Substitutions in a minibinder against a TfuA-like core domain protein

The target is a TfuA-like core domain-containing protein from Methanobacteriales.

Target sequence: MHSRKIIIFTGPSLSHSDASDILRADYRPPVRRGDVHEALSDKPDIIGIIDGVFHQSPAVGHREIIEALRMGVTVVGGASMGALRASELYDLGMVGVGRIFRAYLNGDLESDDDVAVAFNPETLEALSDSLVSIHFNFERALESGIIGEDDFRELMKIAKNLFYPLRNYQRILHDAEIPENRKASLMSFLESEGRDIKREDAIEVIKYIKGLLSSDDQDHGCETHGS

Starting binder sequence: QTEEEKFYFFTEYFAEYAQHLRAHGIEPEPDEATDTIFENLGGIAGSEETAERLKKRLKEYVAEKGVQEVVRLYLASLQ

All structures and effects on binding described here are computer predictions, not measurements.

The first design makes the substitution Glu16Arg in the binder's first helix, where glutamate lies against target His55 and Phe163. It is predicted to diminish binding, so the starting sequence remains the incumbent, the best design so far and the basis for the next. Arginine keeps both contacts and adds a hydrogen bond to target Tyr164, but its bulk or reversed charge may cost more than that bond returns.

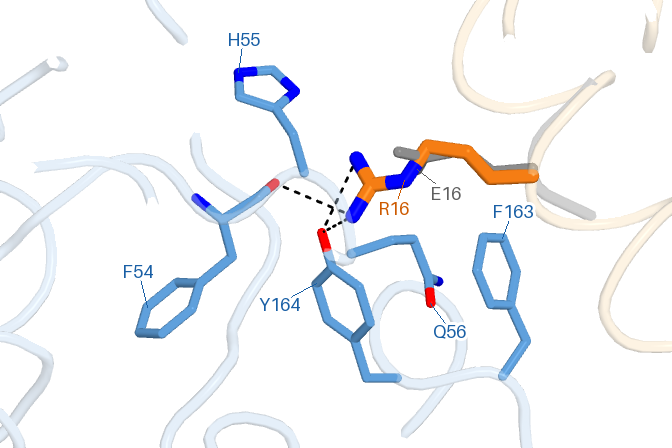
Binder Glu16Arg near target His55, Phe163 and Tyr164, with the old side chain gray, the new one orange and target residues blue. In every panel, a dashed line is a polar contact in that particular model; the description keeps to bonds found in a majority of the models.

Next, His20Gln is paired with Ile44Val. Binder His20, in the first helix, touches target Leu162 and Phe163 and hydrogen bonds to the backbone of Asn161 and Phe163; binder Ile44, in the second, meets target Pro121 and Leu127. The pair is predicted to diminish binding sharply and is dropped. No reliable binding geometry emerges. Losing the histidine ring or shortening the hydrophobic side chain could each be responsible.

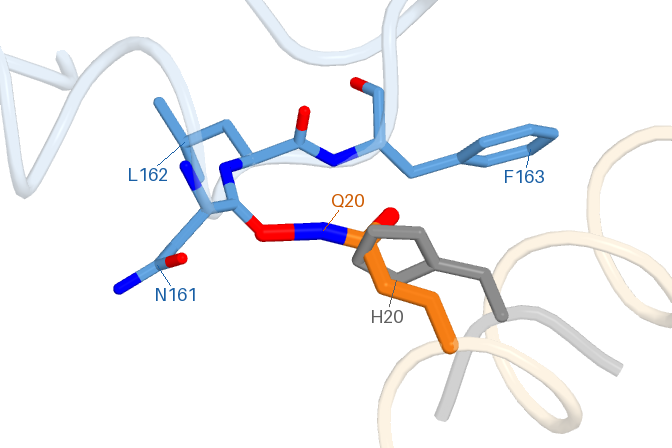
Binder His20Gln with target Asn161, Leu162 and Phe163.

Glu12Thr changes a first-helix residue that only grazes target Gln56. Binding is predicted to diminish greatly, and the incumbent stands. The binder can no longer be placed with confidence, which so faint a contact does not explain. Threonine branches close to the backbone and may crowd its surroundings.

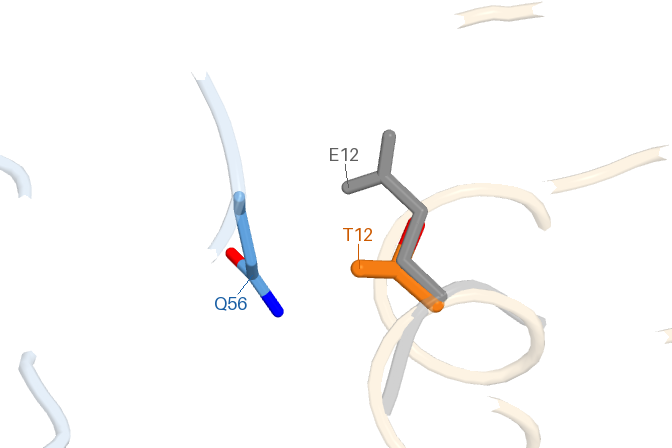
Binder Glu12Thr, overlaid on the earlier design's pose, beside target Gln56.

Leu41Phe and Ile44Lys come together in the second helix, where the leucine contacts target Leu127 and Pro165 and the isoleucine contacts target Pro121 and Leu127. This design is predicted to diminish binding severely and is set aside. Its placement is uncertain. The nonpolar patch plausibly resists a bulky ring, a charge or both, but their effects cannot be separated.

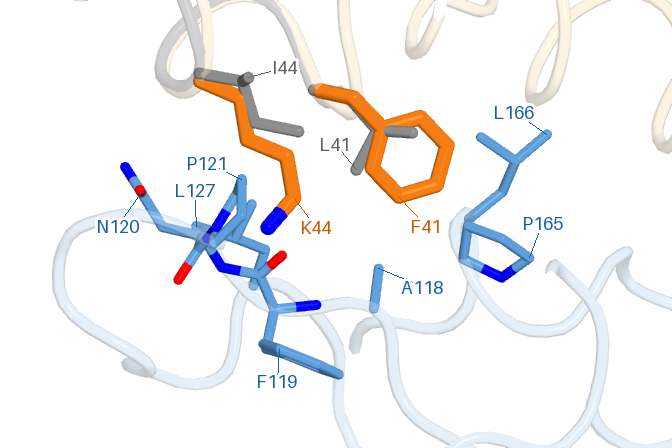
Binder Leu41Phe and Ile44Lys, overlaid on the earlier pose, near target Pro121, Leu127 and Pro165.

Glu16Tyr returns to the binder glutamate beside target His55 and Phe163. Tyrosine is predicted to diminish binding steeply, so glutamate stays. There is no dependable complex to inspect, but tyrosine and arginine are both larger than glutamate and both remove its negative charge, suggesting that size or charge matters here.

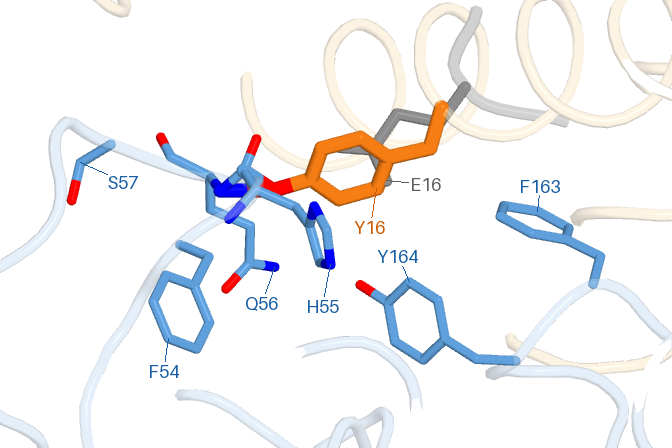
Binder Glu16Tyr among target His55, Gln56, Phe163 and Tyr164.

In Tyr13Val, valine replaces a first-helix ring that rests against target Gln56 and Pro165. The prediction is for greatly diminished binding, and tyrosine is retained. The variant finds no well-defined position on the target. Valine is probably too short to span those residues, and it is also less suited to a helix.

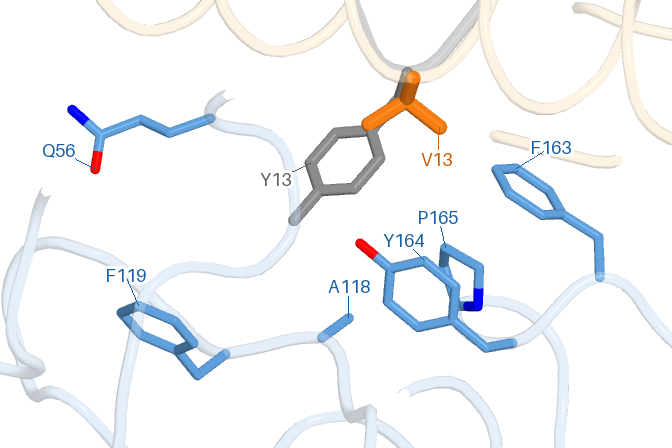
Binder Tyr13Val with target Gln56, Ala118 and Pro165.

One helical turn along, Tyr17Trp enlarges the binder ring that contacts target Phe163 and Leu166. It is predicted to diminish binding heavily and is not kept. The new contacts cannot be read reliably. Aromatic character alone seems insufficient, perhaps because tryptophan's fused rings do not fit the space that tyrosine fills.

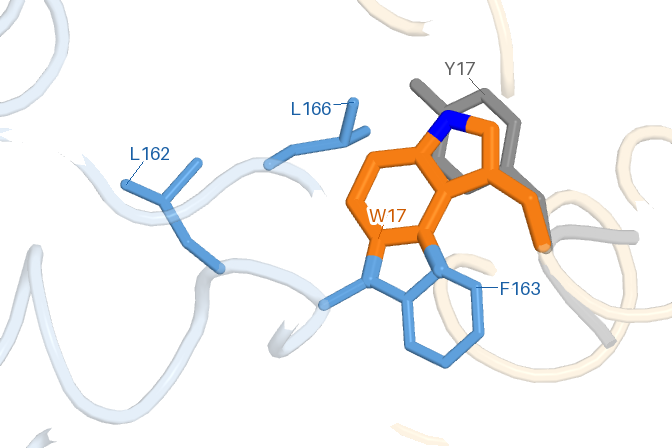
Binder Tyr17Trp beside target Leu162, Phe163 and Leu166.

Glu12Gly removes the first-helix side chain that brushes target Gln56. This substitution is predicted to boost binding greatly, and the design becomes the incumbent. Glycine also makes only marginal contact with Gln56, so the contacts offer no explanation. Nor does charge removal alone, since threonine removed the charge too. Although glycine usually destabilizes helices, having no side chain here may let the binder settle more comfortably against the target.

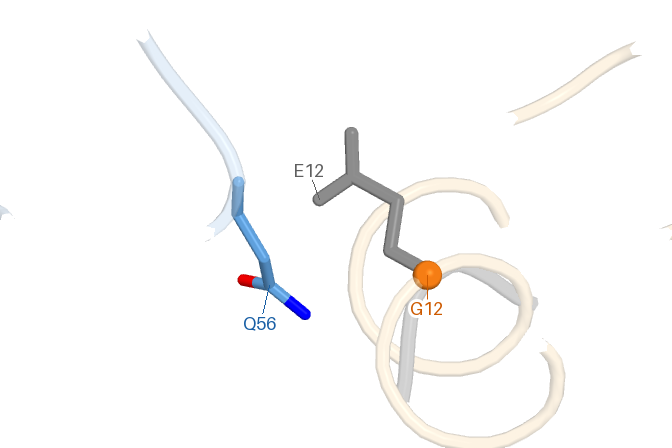
Binder Glu12Gly next to target Gln56.

With binder Gly12 carried forward, Gly43Asn adds a side chain at a second-helix position that skims target Asn120. Predicted binding is essentially unchanged, and the incumbent holds. Asparagine lightly touches target Asn120 and Leu127, while binder Ile37 gains contact with target Phe163. The position probably lies at the rim, with room for a side chain but little for it to grip.

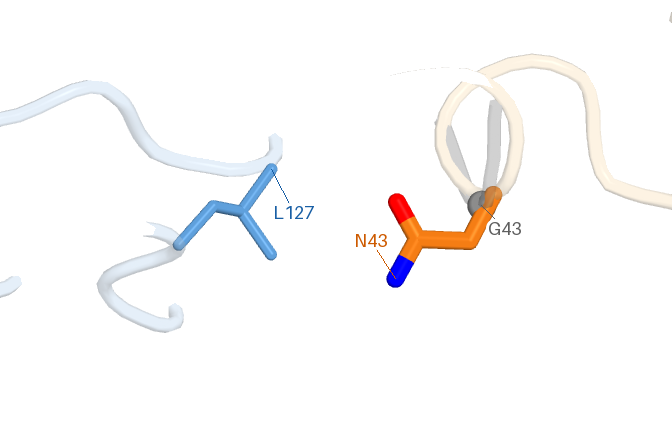
Binder Gly43Asn near target Leu127.

His20Phe alters the binder histidine that lies against target Leu162 and Phe163 and bonds to the nearby backbone. It is predicted to diminish binding drastically, so histidine remains. The binder adopts a different pose, in which phenylalanine has no lasting contact with the target. Its ring lacks histidine's hydrogen-bonding nitrogens, suggesting that precisely placed bonds to the target backbone help orient the helix.

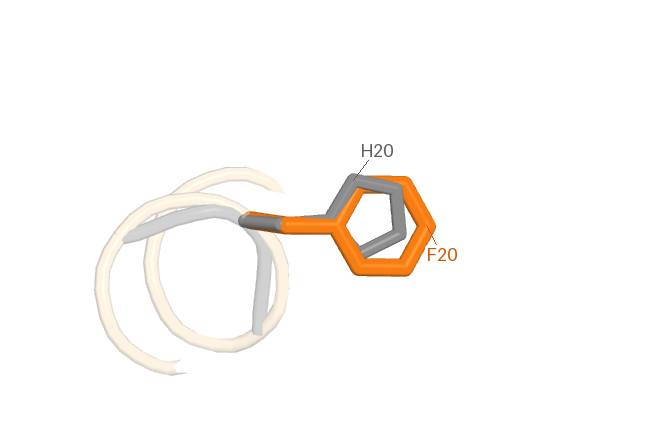
Binder His20Phe, with the old binder overlaid on the new pose and no target residue near enough to draw.

Farther along the first helix, His24Leu replaces a residue that leans on target Asn161. Here binding is predicted to diminish sharply, and the substitution is discarded. The binder again sits differently, and leucine makes no consistent target contact. A polar ring may suit the asparagine's amide better than a hydrocarbon does, though one contact hardly accounts for so large an effect.

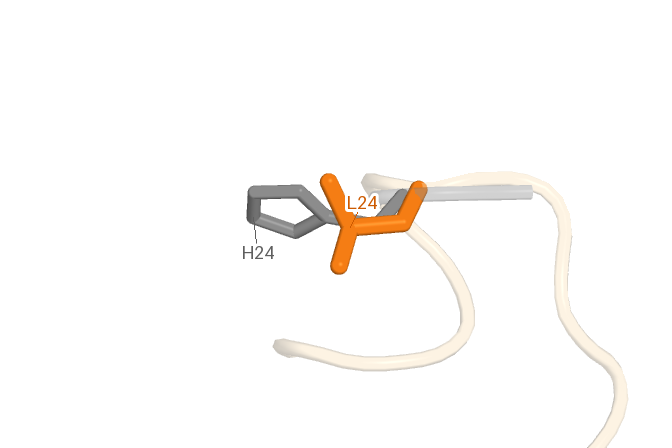
Binder His24Leu, with the old binder superimposed on the new pose and no target residue within drawing range.

Gln1Met is combined with Val71Ile. The binder's N-terminal glutamine touches target Pro121 and Glu122 and hydrogen bonds through its backbone to the latter, while binder Val71, in the fourth helix, has no persistent target contact. Together they are predicted to boost binding, and both enter the incumbent. Methionine keeps the Pro121 contact and the backbone bond, isoleucine remains off the interface, and target Gln56 trades packing against binder Tyr13 for binder Phe9. Methionine may suit the nonpolar proline, or isoleucine may improve the binder's own packing; neither can be credited alone.

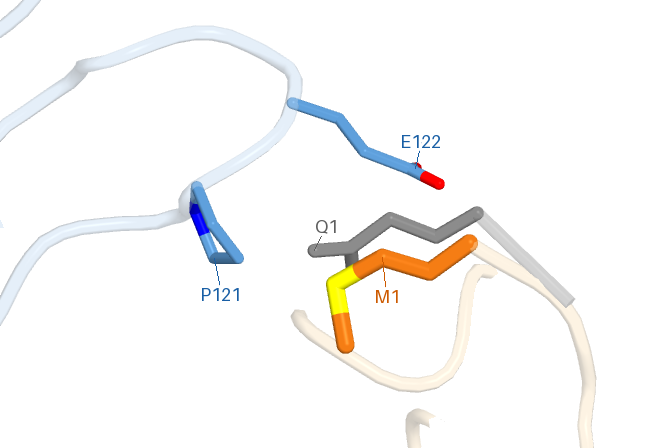
Binder Gln1Met with target Pro121 and Glu122.

Tyr74Phe removes the hydroxyl from a fourth-helix residue that lies on target Gln56 and hydrogen bonds to its backbone. It is predicted to leave binding about the same, so the incumbent keeps tyrosine. Phenylalanine only grazes target His55 and Gln56. Binder Tyr13 replaces Phe9 against target Gln56, and binder Leu78 shifts from that residue to target Ser57. Either the hydrogen bond contributes little or these adjustments may offset its loss.

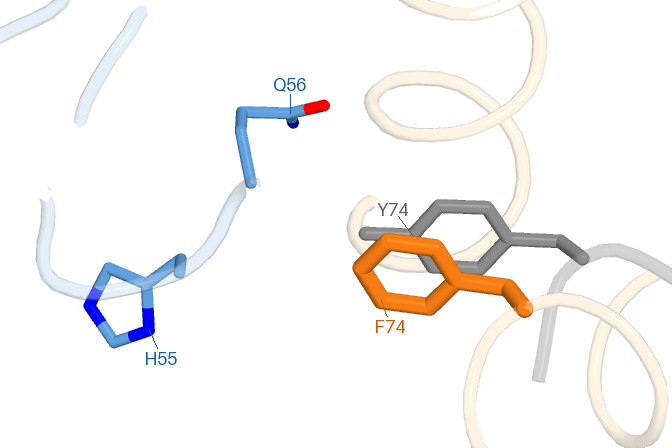
Binder Tyr74Phe beside target His55 and Gln56.

Phe9Ile changes a first-helix residue that contacts target Gln56 and Pro121 and whose backbone hydrogen bonds to Gln56. Isoleucine is predicted to boost binding and joins the incumbent. The backbone bond survives while both packing contacts disappear, so the contacts do not explain the gain. A smaller side chain may relieve crowding near target Gln56, as proposed for binder Gly12.

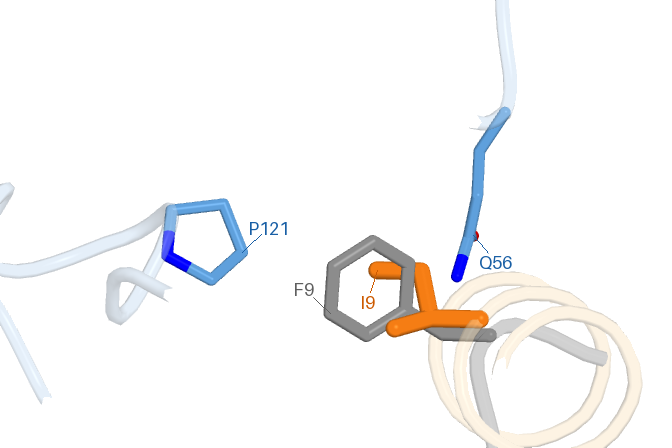
Binder Phe9Ile with target Gln56 and Pro121.

Met1Leu is paired with Leu41Gln. The binder's terminal methionine sits against target Pro121 and Glu122, and its second-helix leucine against target Leu127 and Pro165. The combination is predicted to diminish binding greatly, and neither is retained. Binder Leu1 preserves methionine's contacts, while Gln41 keeps its neighbors and adds a hydrogen bond to the backbone of target Pro165. Burying a polar amide on a nonpolar patch may cost more than that bond repays, although the pairing leaves the cause unresolved.

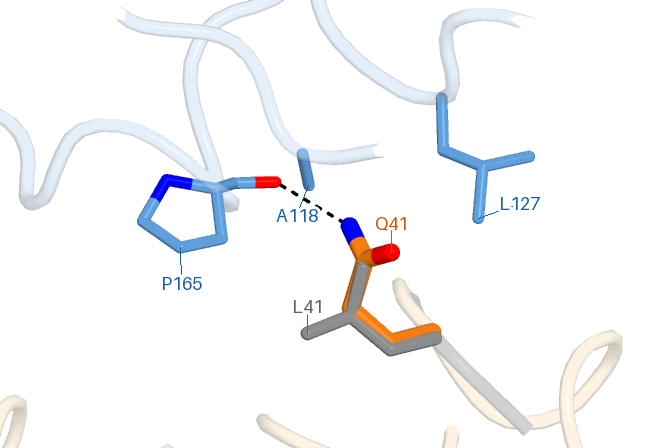
Binder Leu41Gln among target Ala118, Leu127 and Pro165.

Tyr17Val puts a small, branched side chain in place of the first-helix ring that meets target Phe163 and Leu166. Valine is predicted to diminish binding severely, leaving the incumbent in place. No trustworthy arrangement of the complex results. Since the larger tryptophan also fares poorly, this site appears to need something close to tyrosine's size and shape.

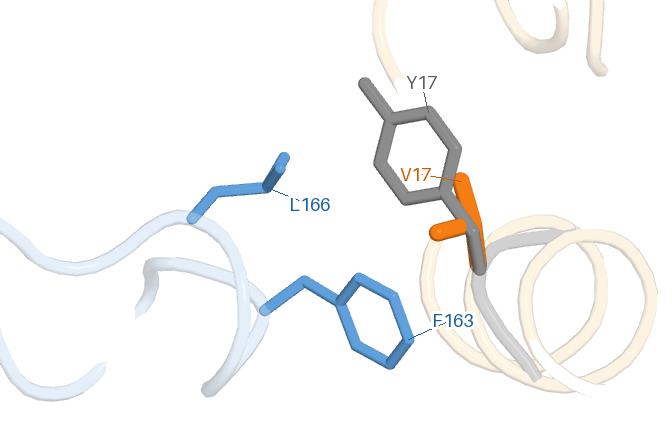
Binder Tyr17Val, overlaid on the earlier pose, with target Phe163 and Leu166.

The best design overall carries Gln1Met, Phe9Ile, Glu12Gly and Val71Ile. Together these are predicted to boost binding greatly over the start, and the interface is modelled with confidence.

Final binder sequence: MTEEEKFYIFTGYFAEYAQHLRAHGIEPEPDEATDTIFENLGGIAGSEETAERLKKRLKEYVAEKGVQEVIRLYLASLQ

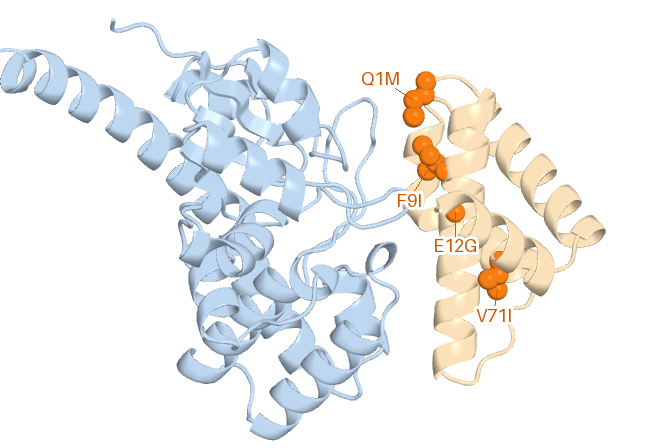
The whole final complex, with the target pale blue, the binder pale orange and side chains that differ from the start as orange spheres.

Against this target, the predictions favor a first helix with tyrosines at binder positions 13 and 17, the former on target Ala118 and Pro165 and the latter on target Phe163 and Leu166. They also favor binder Glu16 beside target His55, binder His20 bonding to the target backbone at Asn161 and Phe163, and binder His24 against target Asn161. In the second helix, aliphatic Leu41 and Ile44 appear to suit the target patch of Pro121, Leu127 and Pro165, though that evidence comes only from paired substitutions.

Near target Gln56, the predictions prefer less bulk, with glycine at binder position 12 and isoleucine at 9, while position 74 accepts tyrosine or phenylalanine. Binder Met1 and Ile71 are favored as a pair. The binder changes they disfavor are threonine at 12, valine at 13 or 17, tryptophan at 17, large non-acidic residues at 16, nonpolar replacements for the histidines at 20 and 24, and probably polar or charged side chains at 41 and 44, even where a new hydrogen bond forms.